The binder covers a patch of exposed strands, flanked by helices, on the ferrous iron transporter FeoA-like domain-containing protein from Eubacteriales. The patch is largely nonpolar in the middle, with charged side chains around the rim.

Target sequence: MYALSKAQAGDICTIKWMFGLPEAVDFLRQHHVEEGETIQVIRKLRDSLIIGVQNERVALGKEIADRIQV

Starting minibinder, 77 residues: SNKGNITHPFPTNFLKTEKDKEVFRRELKELAQAGKEEDIKKLKKVLERAEKYFGKKSRAARIVKFIYDYLVEQILQ

Predicted structure:
Amino acid sequence: MYALSKAQAGDICTIKWMFGLPEAVDFLRQHHVEEGETIQVIRKLRDSLIIGVQNERVALGKEIADRIQV
Amino acid sequence: SNKGNITHPFPTNFLKTEKDKEVFRRELKELAQAGKEEDIKKLKKVLERAEKYFGKKSRAARIVKFIYDYLVEQILQ
């Protein structure tokens, strides 16, 4: 188990759990980023990610990705 | 298939003023909408506006550019 921010582009991950401010976590869940969901890391830059979840693309800052365990 | 369908749940707490937070949220919303419309001209306008407001080396402008580069790549693919 490791933080999503450590994943590499192309990796397929299943979210084990997430933590952070309730507001941020609720927003992520509204966009299908939640525990049990399978995601793919599409692009990675030093402090940002784009992930694929279902048929959506979600851009995440490093601070959020640090708090998502996969 | 992947044409501009992007959601951007970035926290804004790295920005110091409510005005800067509002501008950043607006830029990301317009970027996502322009990507959905596959409007490369509008995508470029959003990027240039964000770079002018925040500074090209700022984190906010770099995030907008990161998303912009991805969206343009998907549209031209």

A short binder strand pairs with a target strand, through backbone hydrogen bonds from binder T7 to target R57 and A59. Binder P9, F10 and P11 continue along that edge toward target I64. The binder's third helix lies across the sheet, facing the target's R43 to I50 stretch and reaching R57 and E63.

The structures and binding effects described here may be plausible, but all are computed and none is measured. Each edit is made to the binder, starting from the best design so far, which I call the parent.

## Trial 1: R59Y

Binder R59, in the third helix, forms salt bridges with target D47 and E63. The R59Y variant is predicted to engage the target less strongly than the parent does. The model cannot place it reliably, so its contacts are unknown, but a neutral ring probably cannot replace a positive charge between acidic side chains.

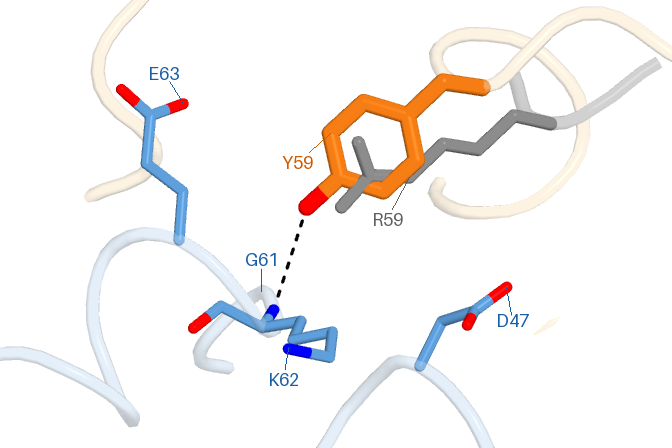
R59Y near target D47, G61, K62 and E63, with the old side chain in gray, the new one in orange and target residues in blue. These views use one predicted model apiece and draw its polar contacts as dashes; the text goes by what most predictions agree on, which may be fewer bonds.

## Trial 2: Q74W

Binder Q74, near the end of the same helix, only grazes target R43. If Q74W were made, binding would probably be about the same. The tryptophan finds no lasting contact, although elsewhere binder K3 settles against the like-charged target R57 and binder I6 meets target A59. The position seems too peripheral for extra bulk to matter, and the edit is not kept.

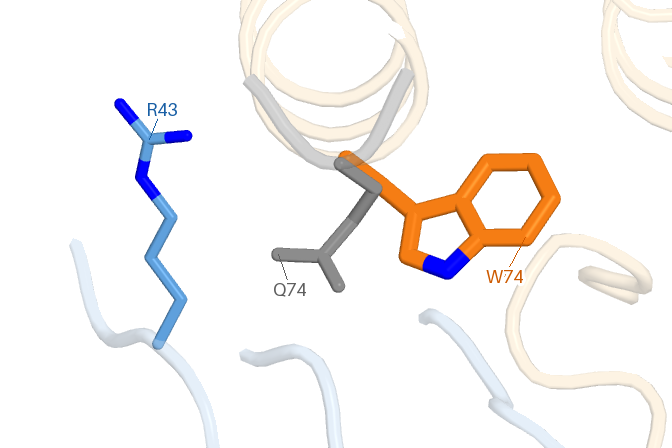
Q74W beside target R43.

## Trial 3: F66Y

Binder F66 rests on target R43, K44, L45, S48, L49 and I50. Given F66Y, the model expects greatly diminished binding. No dependable bound arrangement emerges. Tyrosine adds only a hydroxyl, so I suspect the site has neither room nor a hydrogen-bond partner for a polar group at the tip of the ring.

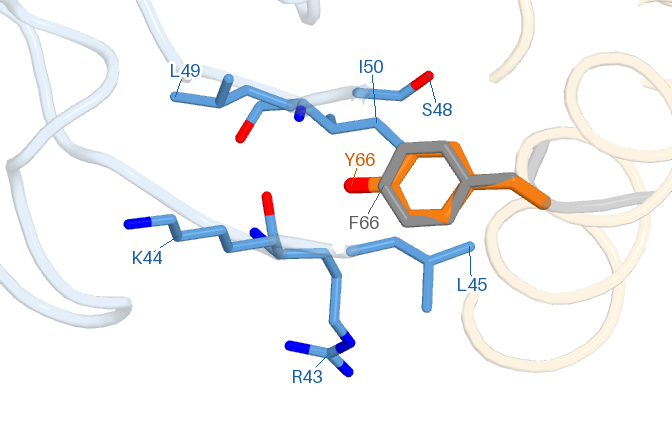
F66Y laid onto the parent's pose, with target R43, K44, L45, S48, L49 and I50.

## Trial 4: Y70Q

Binder Y70, one helical turn further on, lies against target I50 and R57 and hydrogen-bonds to R57. Relative to the parent, Y70Q sharply weakens the predicted association. The variant's placement is uncertain. Glutamine can still form hydrogen bonds, but it lacks the broad ring that presumably covers the isoleucine and supports the arginine.

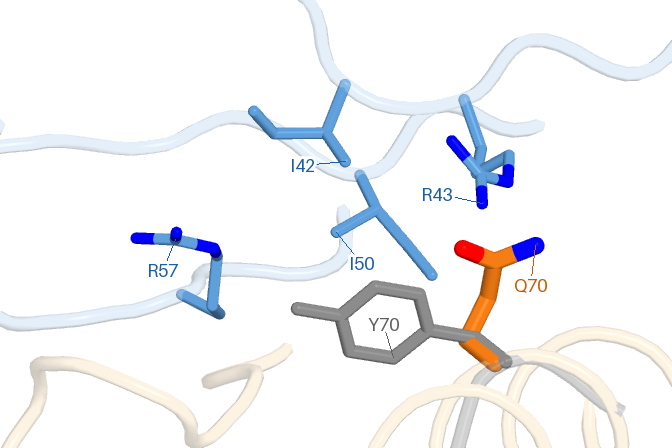
Y70Q superimposed on the parent's pose, with target I42, R43, I50 and R57.

## Trial 5: R59M

This edit replaces the binder arginine that bridges target D47 and E63 with a long, flexible, uncharged side chain. The modelled grip of the R59M variant loosens. There is no trustworthy pose to inspect, but with both methionine and tyrosine falling short, the lost charge is a likely common cause.

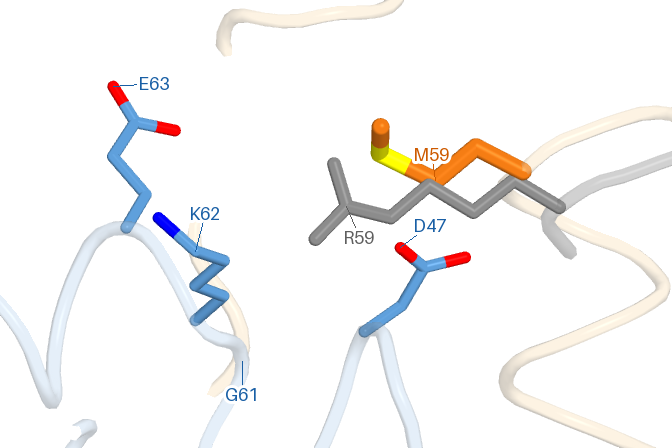
R59M with target D47, G61, K62 and E63.

## Trial 6: Y70N

Here a short amide replaces the binder ring that contacts target I50 and R57. Y70N is a large predicted loss for binding. The model does not settle on a docked position. As with glutamine, the aromatic surface is gone, and asparagine probably also lacks the reach for the original hydrogen bond.

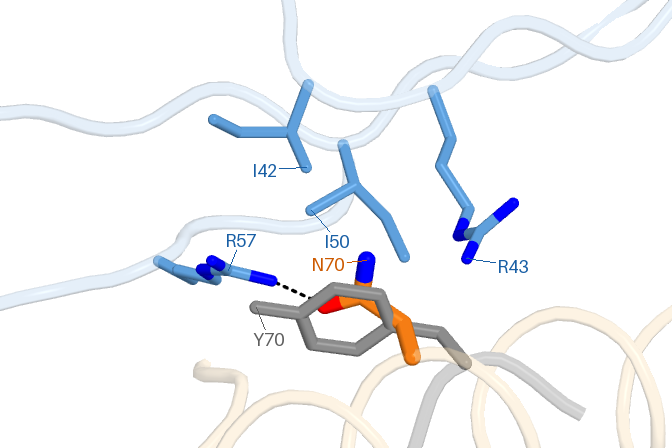
Y70N with target I42, R43, I50 and R57.

## Trial 7: F66I

F66I keeps the binder side chain nonpolar where it meets target R43 to L45 and S48 to I50. In the model, this variant engages the target far less strongly than the parent does. Its contacts cannot be assigned with confidence. Hydrophobicity alone appears insufficient, since a short, branched side chain is unlikely to span both strands as a flat ring does.

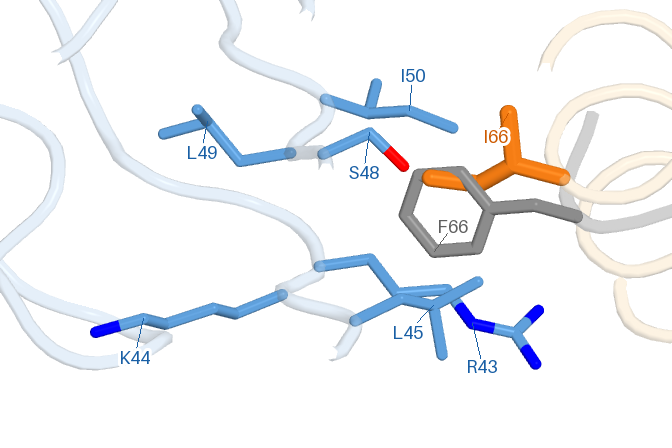
F66I against target R43, K44, L45, S48, L49 and I50.

## Trial 8: N5E

Binder N5, in the loop before the strand, makes a backbone hydrogen bond with target R57. With N5E, binding would probably be essentially untouched. The glutamate only skims target E56 and R57, while binder Y70 picks up contact with target R43. The new side chain seems to add little, and the parent stays.

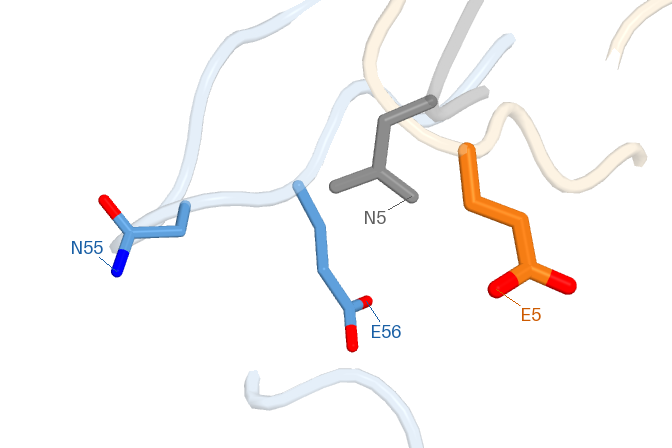
N5E near target N55 and E56.

## Trial 9: F66W

F66W enlarges the binder ring seated among target R43 to L45 and S48 to I50. Given this edit, expected binding is much diminished. No reliable pose is found. Taken with tyrosine and isoleucine, this suggests a site closely matched to phenylalanine in size, shape and lack of polarity.

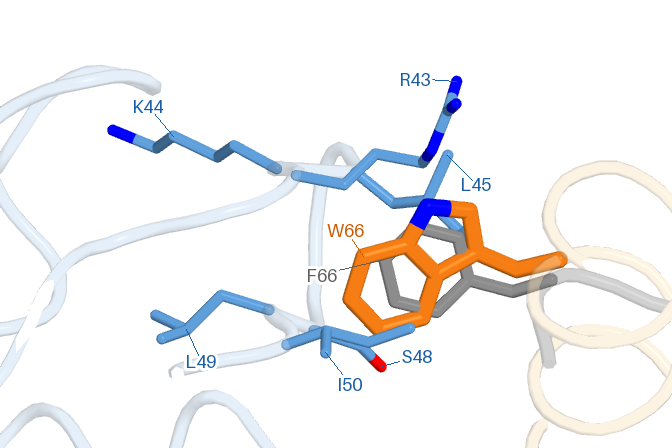
F66W against target R43, K44, L45, S48, L49 and I50.

## Trial 10: Q74M

Methionine replaces binder Q74, which has only glancing contact with target R43. Q74M is predicted to be roughly binding-neutral. The methionine brushes R43 just as lightly, which, like the tryptophan result, suggests a position outside the working interface. The starting design remains the parent.

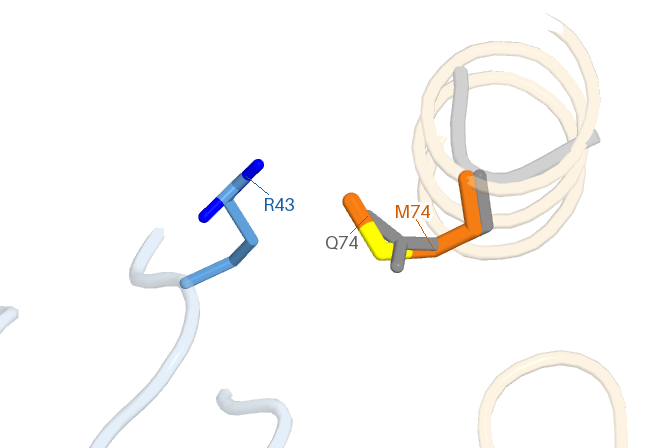
Q74M beside target R43.

## Trial 11: P11A

Binder P11 sits in the loop after the strand and leans on target I64. The P11A variant is predicted to engage the target far more strongly than the parent does, and it becomes the new parent.

The alanine lies against target E63. Binder I6 gains contact with target A59 and binder T7 with target F27, while binder R62 loses its salt bridge to target D47. Removing proline's constrained ring may let the neighbouring strand seat better, with a methyl group small enough to fit beside the target helix.

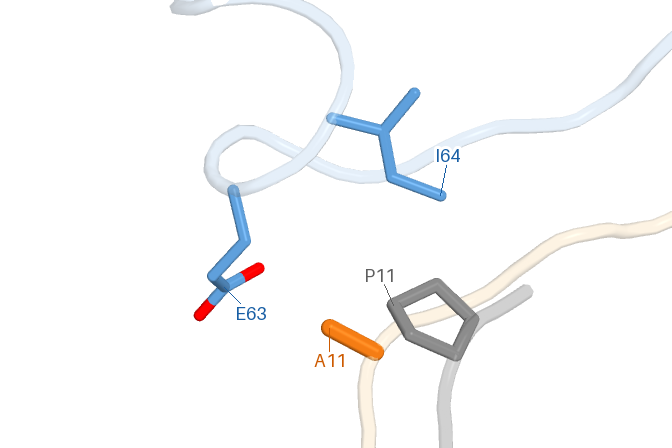
P11A with target E63 and I64.

## Trial 12: N5R

In this parent, binder N5 makes only marginal contact with target R57. N5R strengthens the computed association and is carried forward, giving P11A+N5R. The arginine also barely reaches R57, so the contacts do not explain the gain. Longer-range attraction to target E56 is conceivable, although glutamate here carried no clear penalty in the earlier parent.

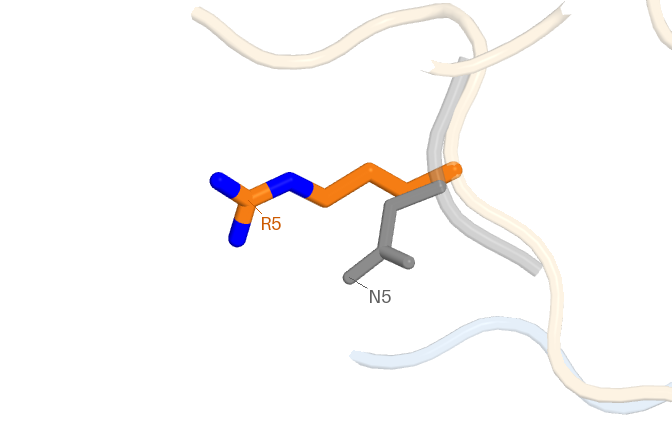
N5R, with no target residue close enough to be drawn.

## Trial 13: A11F

A11F puts a large ring where the binder's methyl group meets target E63. The variant's predicted grip loosens greatly. The phenylalanine contacts target L60 and G61 instead, and binder R62 regains its salt bridge to target D47. Bulk here probably disturbs the seating that alanine allows, so new contacts need not mean a better fit.

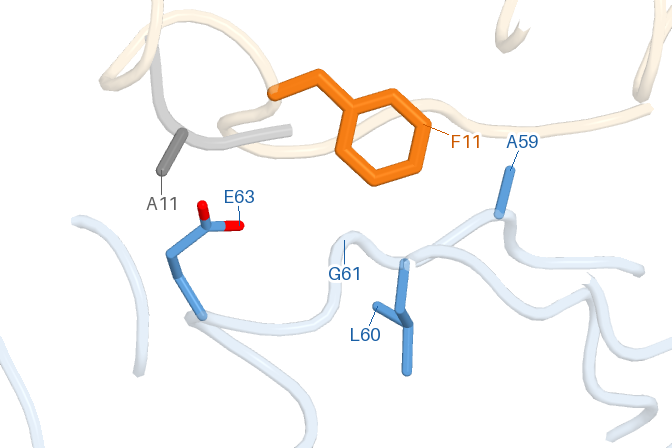
A11F with target A59, L60, G61 and E63.

## Trial 14: Y70M

Binder Y70 still covers target I50 and hydrogen-bonds to target R57, and this edit substitutes a flexible nonpolar chain. Y70M is a large computed loss for binding. The bound geometry is uncertain. Since neither the amides nor methionine can stand in, the site likely needs the ring, perhaps together with its hydroxyl.

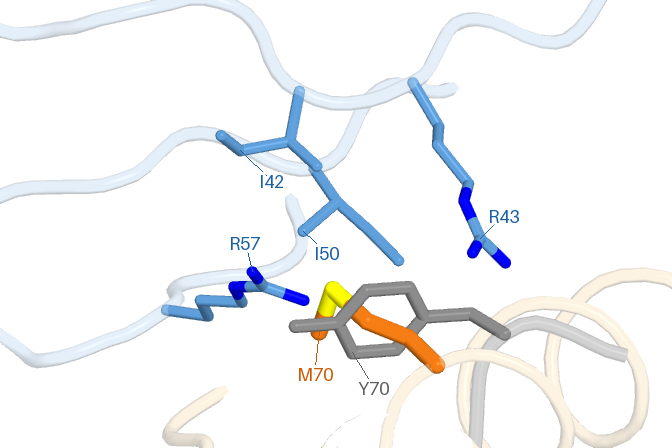
Y70M with target I42, R43, I50 and R57.

## Trial 15: F14L

Binder F14 is a loop residue with only slight contact to target E63. If F14L were made, binding would probably be severely compromised. Leucine touches E63 just as faintly, but binder A11 loses its contact with that residue, while binder R59 and R62 gain contacts with target D47. The effect may be indirect, with the phenylalanine holding the binder's loop in shape.

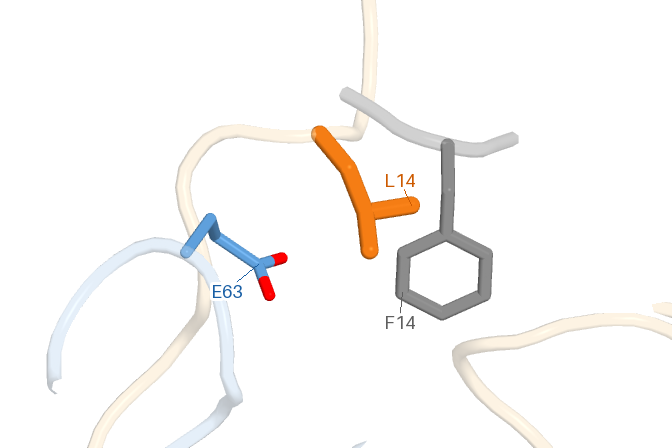
F14L near target E63.

## Trial 16: R59K

R59K preserves the binder's positive charge that pairs with target D47 and E63. Given this edit, the model expects markedly diminished binding. Lysine keeps the salt bridge to D47 but loses the one to E63. Charge alone therefore seems inadequate, and arginine's longer reach and broad guanidinium group are probably what let it engage both carboxylates.

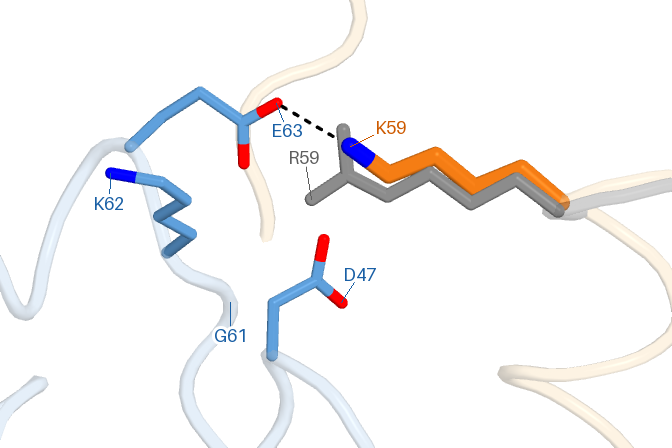
R59K with target D47, G61, K62 and E63.

## Trial 17: P9L

Binder P9, in the strand, touches target F27, V58, L60 and I64 in the current parent. Relative to that parent, P9L strengthens the predicted association, and the edit is kept.

The leucine nestles among target A24, F27, L28 and I64, and its backbone hydrogen-bonds to target A59 and G61. Binder R59 now also packs against target D47, while binder R62 pairs with D47 and no longer sits near the like-charged target R46. Proline lacks a backbone NH, so replacing it plausibly extends the strand pairing while leucine fills the nonpolar space between the target's helices. This trial cannot separate those effects.

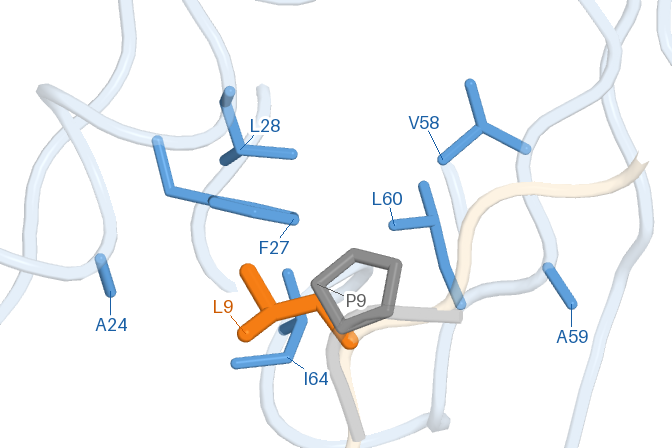
P9L with target A24, F27, L28, V58, A59, L60 and I64.

## Trial 18: N2S

Binder N2, near the start of the chain, just brushes target N55. The modelled grip of the N2S variant neither tightens nor loosens appreciably. Serine makes no persistent target contact, so this position probably contributes little, and the edit is dropped.

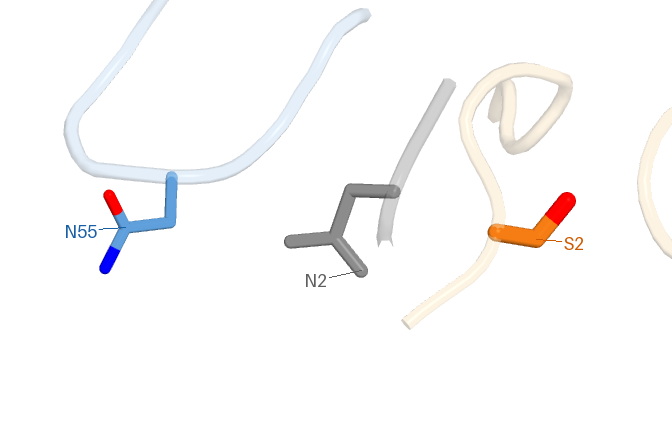
N2S near target N55.

## What this target wants

The best design overall is N5R+P9L+P11A, which is predicted to bind far better than the starting design and has a confidently modelled interface.

Final sequence: SNKGRITHLFATNFLKTEKDKEVFRRELKELAQAGKEEDIKKLKKVLERAEKYFGKKSRAARIVKFIYDYLVEQILQ

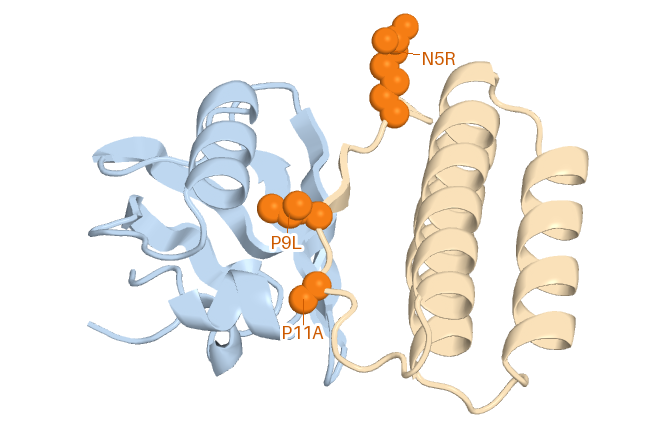
The final complex, with the target in pale blue, the binder in pale orange and the side chains of N5R+P9L+P11A as orange spheres.

The predictions favor a binder strand that pairs with the target's R57 to G61 edge through the backbones of binder T7 and L9, flanked by packing from binder I6 and F10. They prefer leucine at binder position 9, reaching between the target's helices, and a small alanine at 11. Proline does less well at both, and a bulky ring at 11 is strongly disfavored.

On the binder's third helix, they favor phenylalanine at 66 over the target's sheet, tyrosine at 70 against target I50 and R57, and arginine at 59 spanning target D47 and E63. Every replacement tried at these positions lowers predicted binding, so even conservative swaps such as F66Y and R59K are best avoided. Binder R62, I67 and E73 also contact target D47, A59 and R43, respectively, but no trial tests them.

At the margins, the predictions favor keeping binder F14 and placing arginine at 5, although neither makes much direct contact. Binder positions 2 and 74 appear indifferent to the substitutions tried.